Biochemist: A phenylalanine at the end of a helix stands out as the only aromatic residue in this site. The target is a dinitrogenase iron-molybdenum cofactor biosynthesis domain-containing protein, and its partner is a 93-residue minibinder.

Target: MRIAVASTGEDLGAQISPVFGRCSYFVFVNVDDGEIKDFKALKNPAISQSGGAGIKAAEIIANEKADVVISGAVGPNAFEVLKQFGIKVHKIVTGTVEHNVEFLIDGKLEEIQGPEAMKTGRGMGRGMGQRR

Starting binder: SSPIAGLLKRGLSPAEKRRRMERFLRAFERLAREVEEHRRRLAAGLPPPPNEEDPDPEESVRTFYELLYGVFRAQGQEDLARRARRIYRALRQ

Predicted complex (target, then binder):
Amino acid sequence: MRIAVASTGEDLGAQISPVFGRCSYFVFVNVDDGEIKDFKALKNPAISQSGGAGIKAAEIIANEKADVVISGAVGPNAFEVLKQFGIKVHKIVTGTVEHNVEFLIDGKLEEIQGPEAMKTGRGMGRGMGQRR
Amino acid sequence: SSPIAGLLKRGLSPAEKRRRMERFLRAFERLAREVEEHRRRLAAGLPPPPNEEDPDPEESVRTFYELLYGVFRAQGQEDLARRARRIYRALRQ
């Protein structure tokens, strides 16, 4: 299984990115028999696009032959591209690339089935809008 | 085959691959309609449609078209490629 992780850095110890199309790096992790075998990082070229960054990022993920993506928010057009290539999307938890990969291996990361699932931060994701 | 040609899941029949590519084209058609709506709103002095995550819908439709056209050509789907090109050319005038 090849897992693409939206990341702030280049290795398993990096923090996950809350965004998909404009994350700084994608870390691709190969997992076999429930074990991490290797990984590589790719600096995300889509970050420089004026539009369609999510669509371009999805193409990059597909070209790297990822089976799943772990990422924060994924827009509807990017999600559609991933879906048609048969790439599943999993919701992040707080932590590192490695932590999220381990959670996925253990079946603890929720799979997102559609765009409304990507709006999990509705009201609560905003943290109250600063009540004080 | 090319990296783009390998993007669809292995083990799909030709008919199943064709149906996926037709859904892919319909998603592109939806984006093309969104770009047309965005242009109408700009021409009317209105704000863009409420569901945008992408600041440049013109670049978005171009990016999607280039991906789709490449996939259709790599999969030998020349009729779908021509349909995508007609839609895209109509958007550009």

Structural biologist: That is target Phe85, which forms a hydrophobic patch with Val81 and Ile55, near a glycine-rich loop running from Gln49 to Gly52. All structures and effects on binding here are computed, so they are plausible estimates rather than measurements.

Biochemist: What does Ser60→Ala do in the binder's second helix?

Structural biologist: Predicted affinity rises, and this mutant becomes the current lead. Serine hydrogen-bonds to the backbone of target Gly52, whereas alanine only grazes Gly51, Gly52 and Ile55. Elsewhere, binder Lys9 gains a salt bridge to target Asp67, and binder Arg23 a hydrogen bond to target Gln84, so the benefit may be indirect.

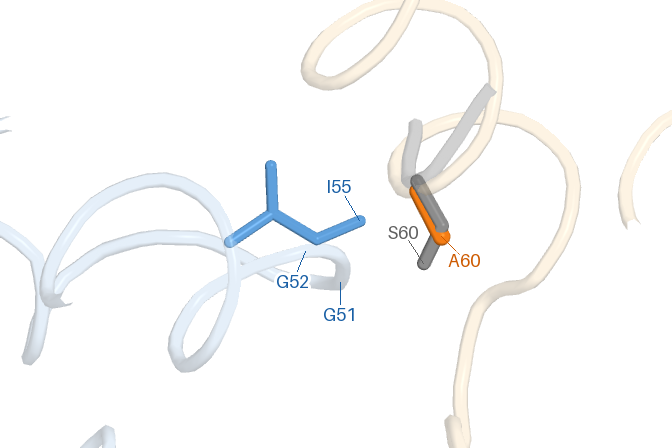
Ser60→Ala, with the old side chain gray, the new one orange, and target Gly51, Gly52 and Ile55 blue. Only one of the repeated predictions is pictured each time, with dashes for its possible hydrogen bonds; only those that persist from model to model count as bonds in the text.

Biochemist: And Leu7→Pro, in the binder's opening loop?

Structural biologist: It is predicted to be harmless, but the lead stays. Leucine rests against target Phe85, while proline just brushes Ala62, Lys65 and Phe85. The binder shifts, losing its Lys9 salt bridge and forming one from Arg30 to target Glu80, which may compensate.

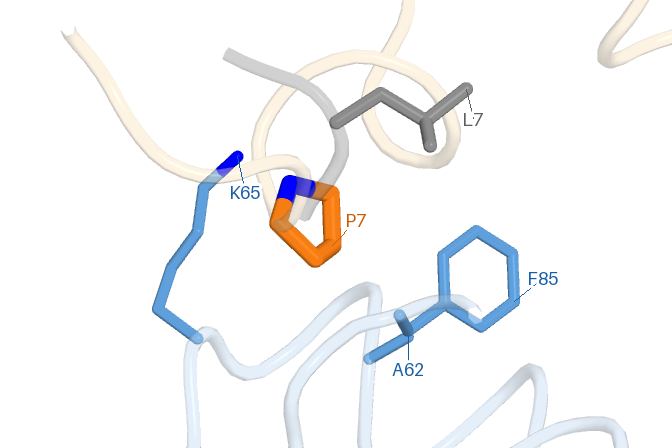
Leu7→Pro near target Ala62, Lys65 and Phe85, with the old binder laid onto the new pose.

Biochemist: What about Leu67→Phe in the second helix?

Structural biologist: Predicted affinity falls sharply. Both side chains meet target Glu59, Val81 and Phe85, but binder Val71 now loses Phe85, and binder Arg23 touches target Gln84 without its hydrogen bond. The rigid ring probably fits this space poorly.

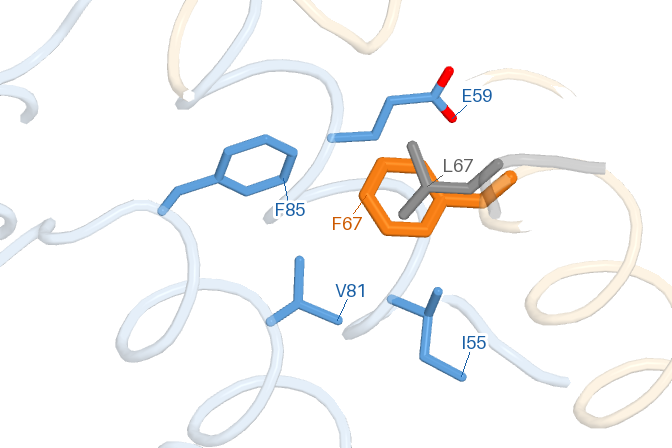
Leu67→Phe among target Ile55, Glu59, Val81 and Phe85.

Biochemist: How does Pro3→Asn fare?

Structural biologist: Predicted affinity is essentially unchanged, so the edit is not kept. Near the binder's amino terminus, proline skims target Asn63, and asparagine skims Asn63 and Lys65. Neither seems to contribute much.

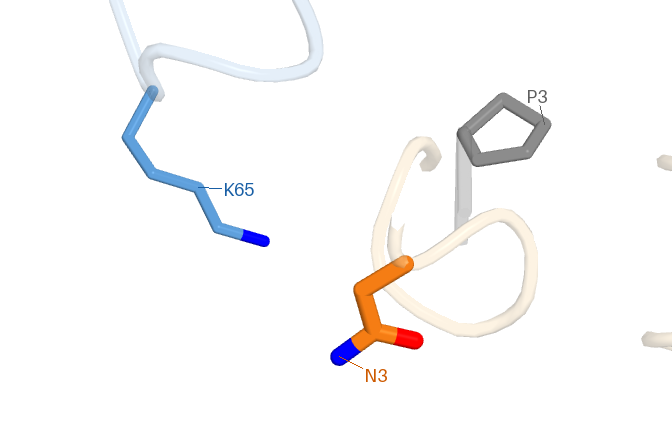
Pro3→Asn near target Lys65, with the old binder laid onto the new pose.

Biochemist: And the pair Leu7→Ser/Thr63→Ser?

Structural biologist: That mutant is inferior by the score. Binder Ser7 still touches target Phe85 and hydrogen-bonds to the Ala62 backbone. In the second helix, threonine bonds to target Gln49 and lies against Ile55 and Lys56, whereas serine makes only glancing contacts. Binder Phe64 also loses target Val81. Removing threonine's methyl group may loosen the packing, but neither edit is tested alone.

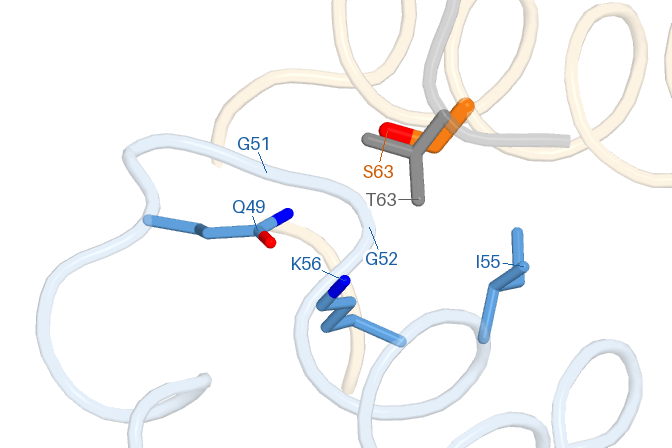
Thr63→Ser beside target Gln49, Gly52, Ile55 and Lys56.

Biochemist: What comes of Ile4→Tyr/Glu53→Phe, both in loops?

Structural biologist: Predicted affinity increases, and both edits enter the current lead. Isoleucine has no steady contact, and tyrosine only grazes target Glu59. Glutamate lies along target Gly75, Pro76 and Asn77, bonding to the Asn77 backbone; phenylalanine instead covers Ala73 through Pro76. That nonpolar stretch plausibly suits a ring, though the credit belongs to the pair. The backbone of binder Gly6 also gains a hydrogen bond to target Lys65.

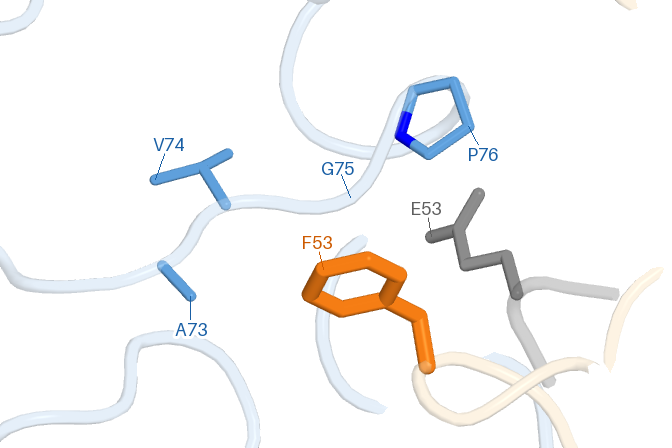
Glu53→Phe beside target Ala73, Val74, Gly75 and Pro76, with the old binder laid onto the new pose.

Biochemist: What does Leu7→Ile do?

Structural biologist: It is about level by the score, so leucine stays. Isoleucine keeps target Ala62 and Phe85 but misses Asn63, while binder Tyr4 gains a hydrogen bond to target Glu59. Either branching pattern seems to fit.

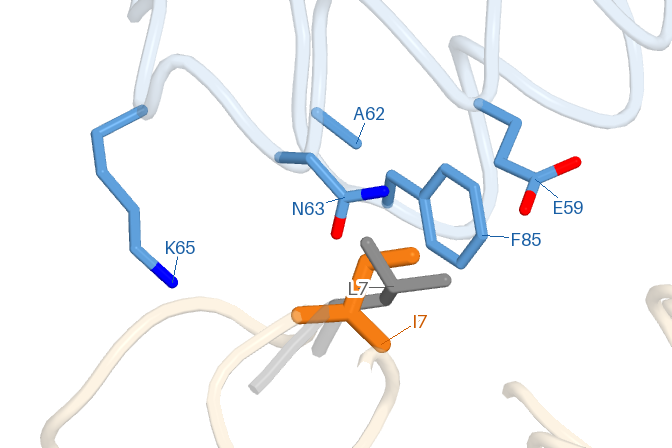
Leu7→Ile near target Ala62, Asn63 and Phe85.

Biochemist: And Arg20→His, in the first helix?

Structural biologist: The edit is predicted to be harmful. Arginine hydrogen-bonds to the backbone of target Gln84, whereas histidine bonds to its side chain. Binder Gly6 and Leu8 also lose target Lys65 and Phe85, respectively. Arginine's reach may help seat the neighboring loop.

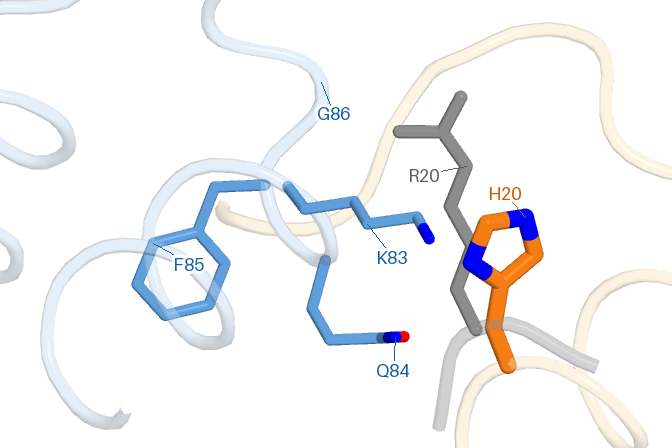
Arg20→His beside target Lys83, Gln84, Phe85 and Gly86.

Biochemist: One turn along, what about Phe24→Leu?

Structural biologist: This mutant is superior by the score and becomes the current lead. Phenylalanine contacts target Val81, Gln84 and Phe85; leucine keeps the first two, and binder Val71 also leaves Phe85. Binder Asp54 gains target Gly51. A smaller hydrophobic group may settle more easily, but the contacts do not clearly explain the gain.

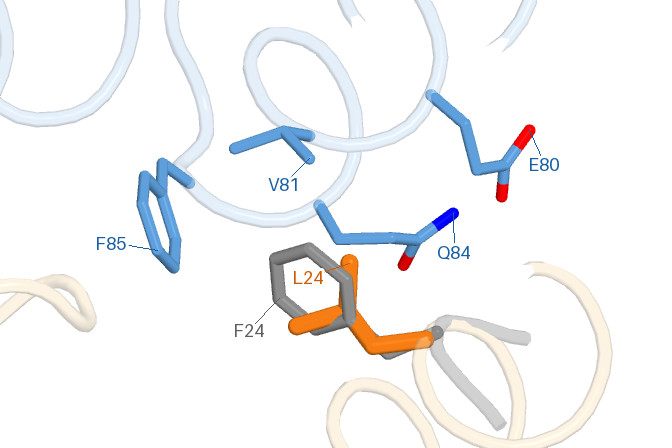
Phe24→Leu beside target Glu80, Val81, Gln84 and Phe85.

Biochemist: How does Leu7→Lys/Leu24→Lys turn out?

Structural biologist: Predicted affinity decreases steeply, and the binder can no longer be placed reliably. Binder Leu7 normally covers target Ala62, Asn63 and Phe85, and binder Leu24 covers target Val81 and Gln84. Burying charges there is probably costly, though either edit could dominate.

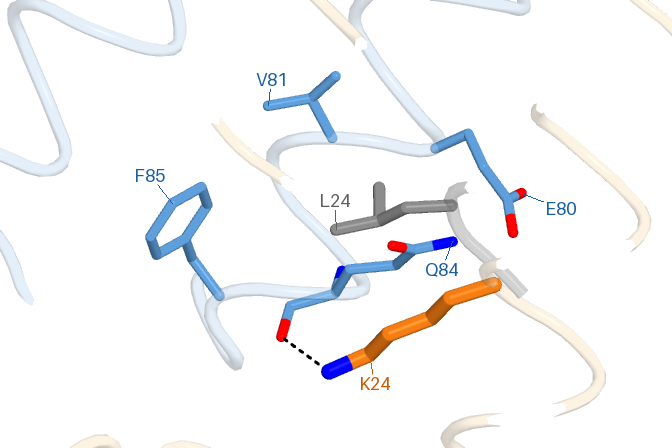
Leu24→Lys with target Glu80, Val81, Gln84 and Phe85.

Biochemist: And Pro55→Trp/Leu67→Tyr?

Structural biologist: It is far inferior by the score. In the binder's long loop, proline sits against target Ser50, while tryptophan only brushes Ser50 and Arg22. Tyrosine keeps leucine's contacts with target Glu59 and Phe85 but loses Val81. As with Leu67→Phe, a ring may be too bulky, although tryptophan could share the blame.

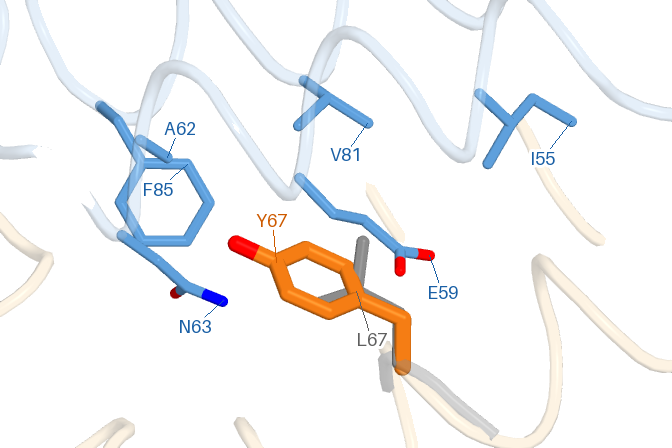
Leu67→Tyr among target Ile55, Glu59, Val81 and Phe85.

Biochemist: What does Leu7→Ile do now that the binder carries Leu24?

Structural biologist: Predicted affinity again holds steady, and the lead is unchanged. Isoleucine retains target Ala62 and Phe85 and drops Asn63. Binder Leu24 picks up target Phe85 while binder Lys9 loses target Gly86, apparently part of an even trade.

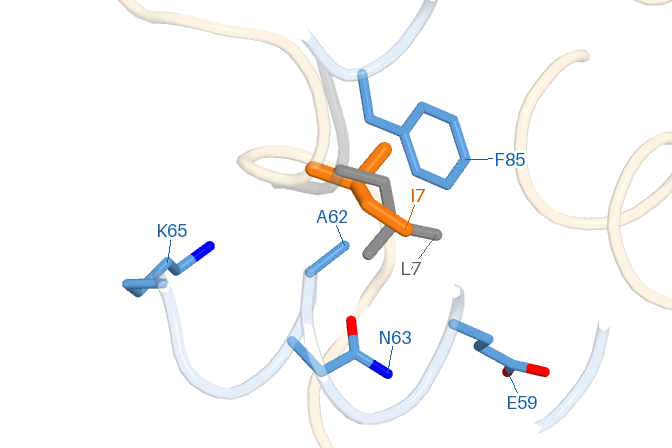
Leu7→Ile with target Glu59, Ala62, Asn63 and Phe85.

Biochemist: What about Glu59→Tyr in the binder's second helix?

Structural biologist: The edit is predicted to be neutral and is not adopted. Tyrosine keeps glutamate's packing against target Gln49 and Gly51 but loses its hydrogen bonds to the Ser50 and Gly51 backbone. A new bond from binder Asp56 to target Ser50 may offset that.

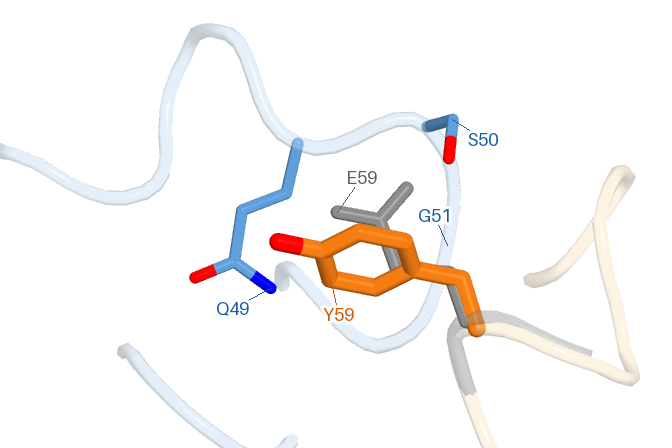
Binder Glu59→Tyr beside target Gln49, Ser50 and Gly51.

Biochemist: And Asp56→Leu/Phe64→Gln?

Structural biologist: The pair is predicted to be very harmful, leaving no dependable model of the complex. In the lead, binder Asp56 pairs backbone to backbone with target Ser50, and binder Phe64 nestles against target Ile55, Asn77 and Val81. Polar glutamine may undo that largely hydrophobic contact, but the two effects cannot be separated.

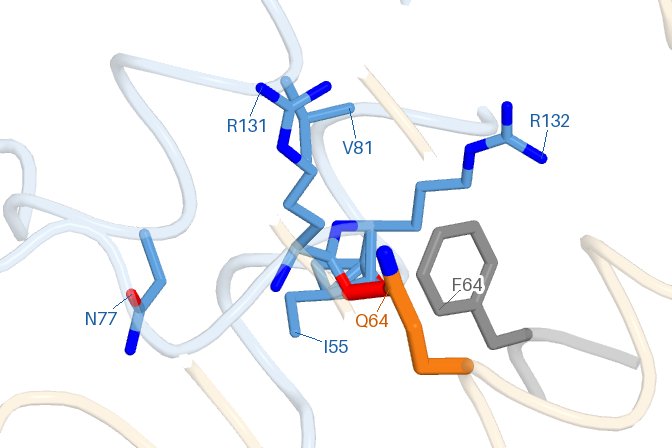
Phe64→Gln with target Ile55, Asn77 and Val81.

Biochemist: What happens with Ala60→His?

Structural biologist: Predicted affinity hardly moves, so alanine remains. Alanine touches target Gly51; histidine reaches Gly52 and hydrogen-bonds to Asn77, while the binder's long loop loses its backbone bonds to target Arg22 and Ser50. A larger residue fits, so small size alone is unlikely to explain alanine's advantage over serine.

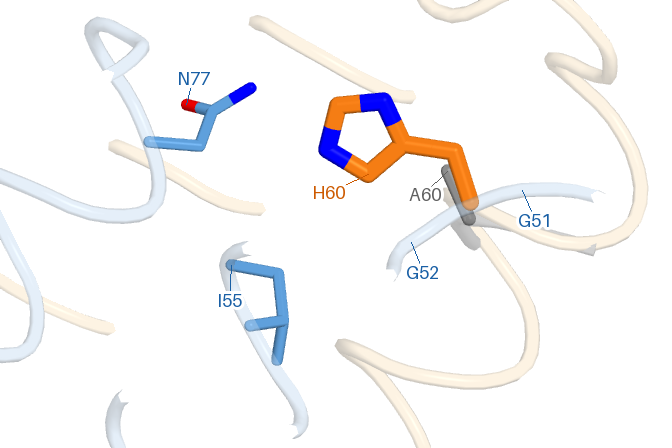
Ala60→His near target Gly51, Gly52, Ile55 and Asn77.

Biochemist: And Arg20→Glu?

Structural biologist: Predicted affinity falls. Glutamate still contacts target Gln84 but bonds to its side chain instead of its backbone, and binder Gly6 loses target Lys65. Histidine shows the same pattern, suggesting that arginine's bond to the backbone matters.

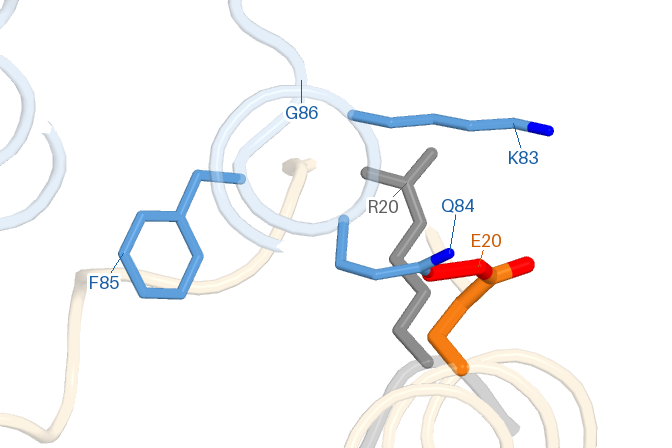
Arg20→Glu beside target Lys83, Gln84, Phe85 and Gly86.

Biochemist: Which design is best overall?

Structural biologist: The mutant carrying Ile4→Tyr/Phe24→Leu/Glu53→Phe/Ser60→Ala. It is far superior to the start by the score, and its interface is predicted with confidence.

Final binder: SSPYAGLLKRGLSPAEKRRRMERLLRAFERLAREVEEHRRRLAAGLPPPPNEFDPDPEEAVRTFYELLYGVFRAQGQEDLARRARRIYRALRQ

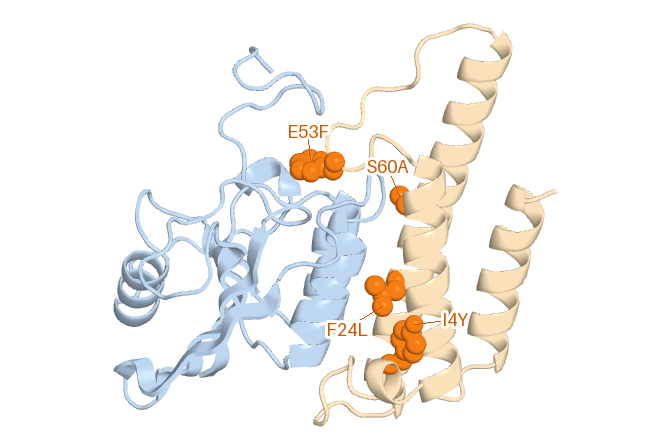
The final complex, with the target pale blue, the binder pale orange, and side chains that differ from the start as orange spheres.

Biochemist: So what does this target want from a binder?

Structural biologist: The predictions favor hydrophobic cover over target Ile55, Val81 and Phe85, supplied by binder Leu7, Leu24, Phe64 and Leu67. Shape matters, since leucine is preferred to phenylalanine at binder position 24, and strongly so at 67. They also favor arginine at 20, reaching the target Gln84 backbone, and alanine over serine at 60, where histidine also serves. Paired edits suggest keeping threonine at 63 and placing phenylalanine at 53, over target Ala73 to Pro76, along with tyrosine at 4.

Binder positions 3, 7 and 59 tolerate the single substitutions tried. The predictions argue against rings at 67, histidine or glutamate at 20 and, judging from pairs only, charged or polar replacements at 7, 24 and 64.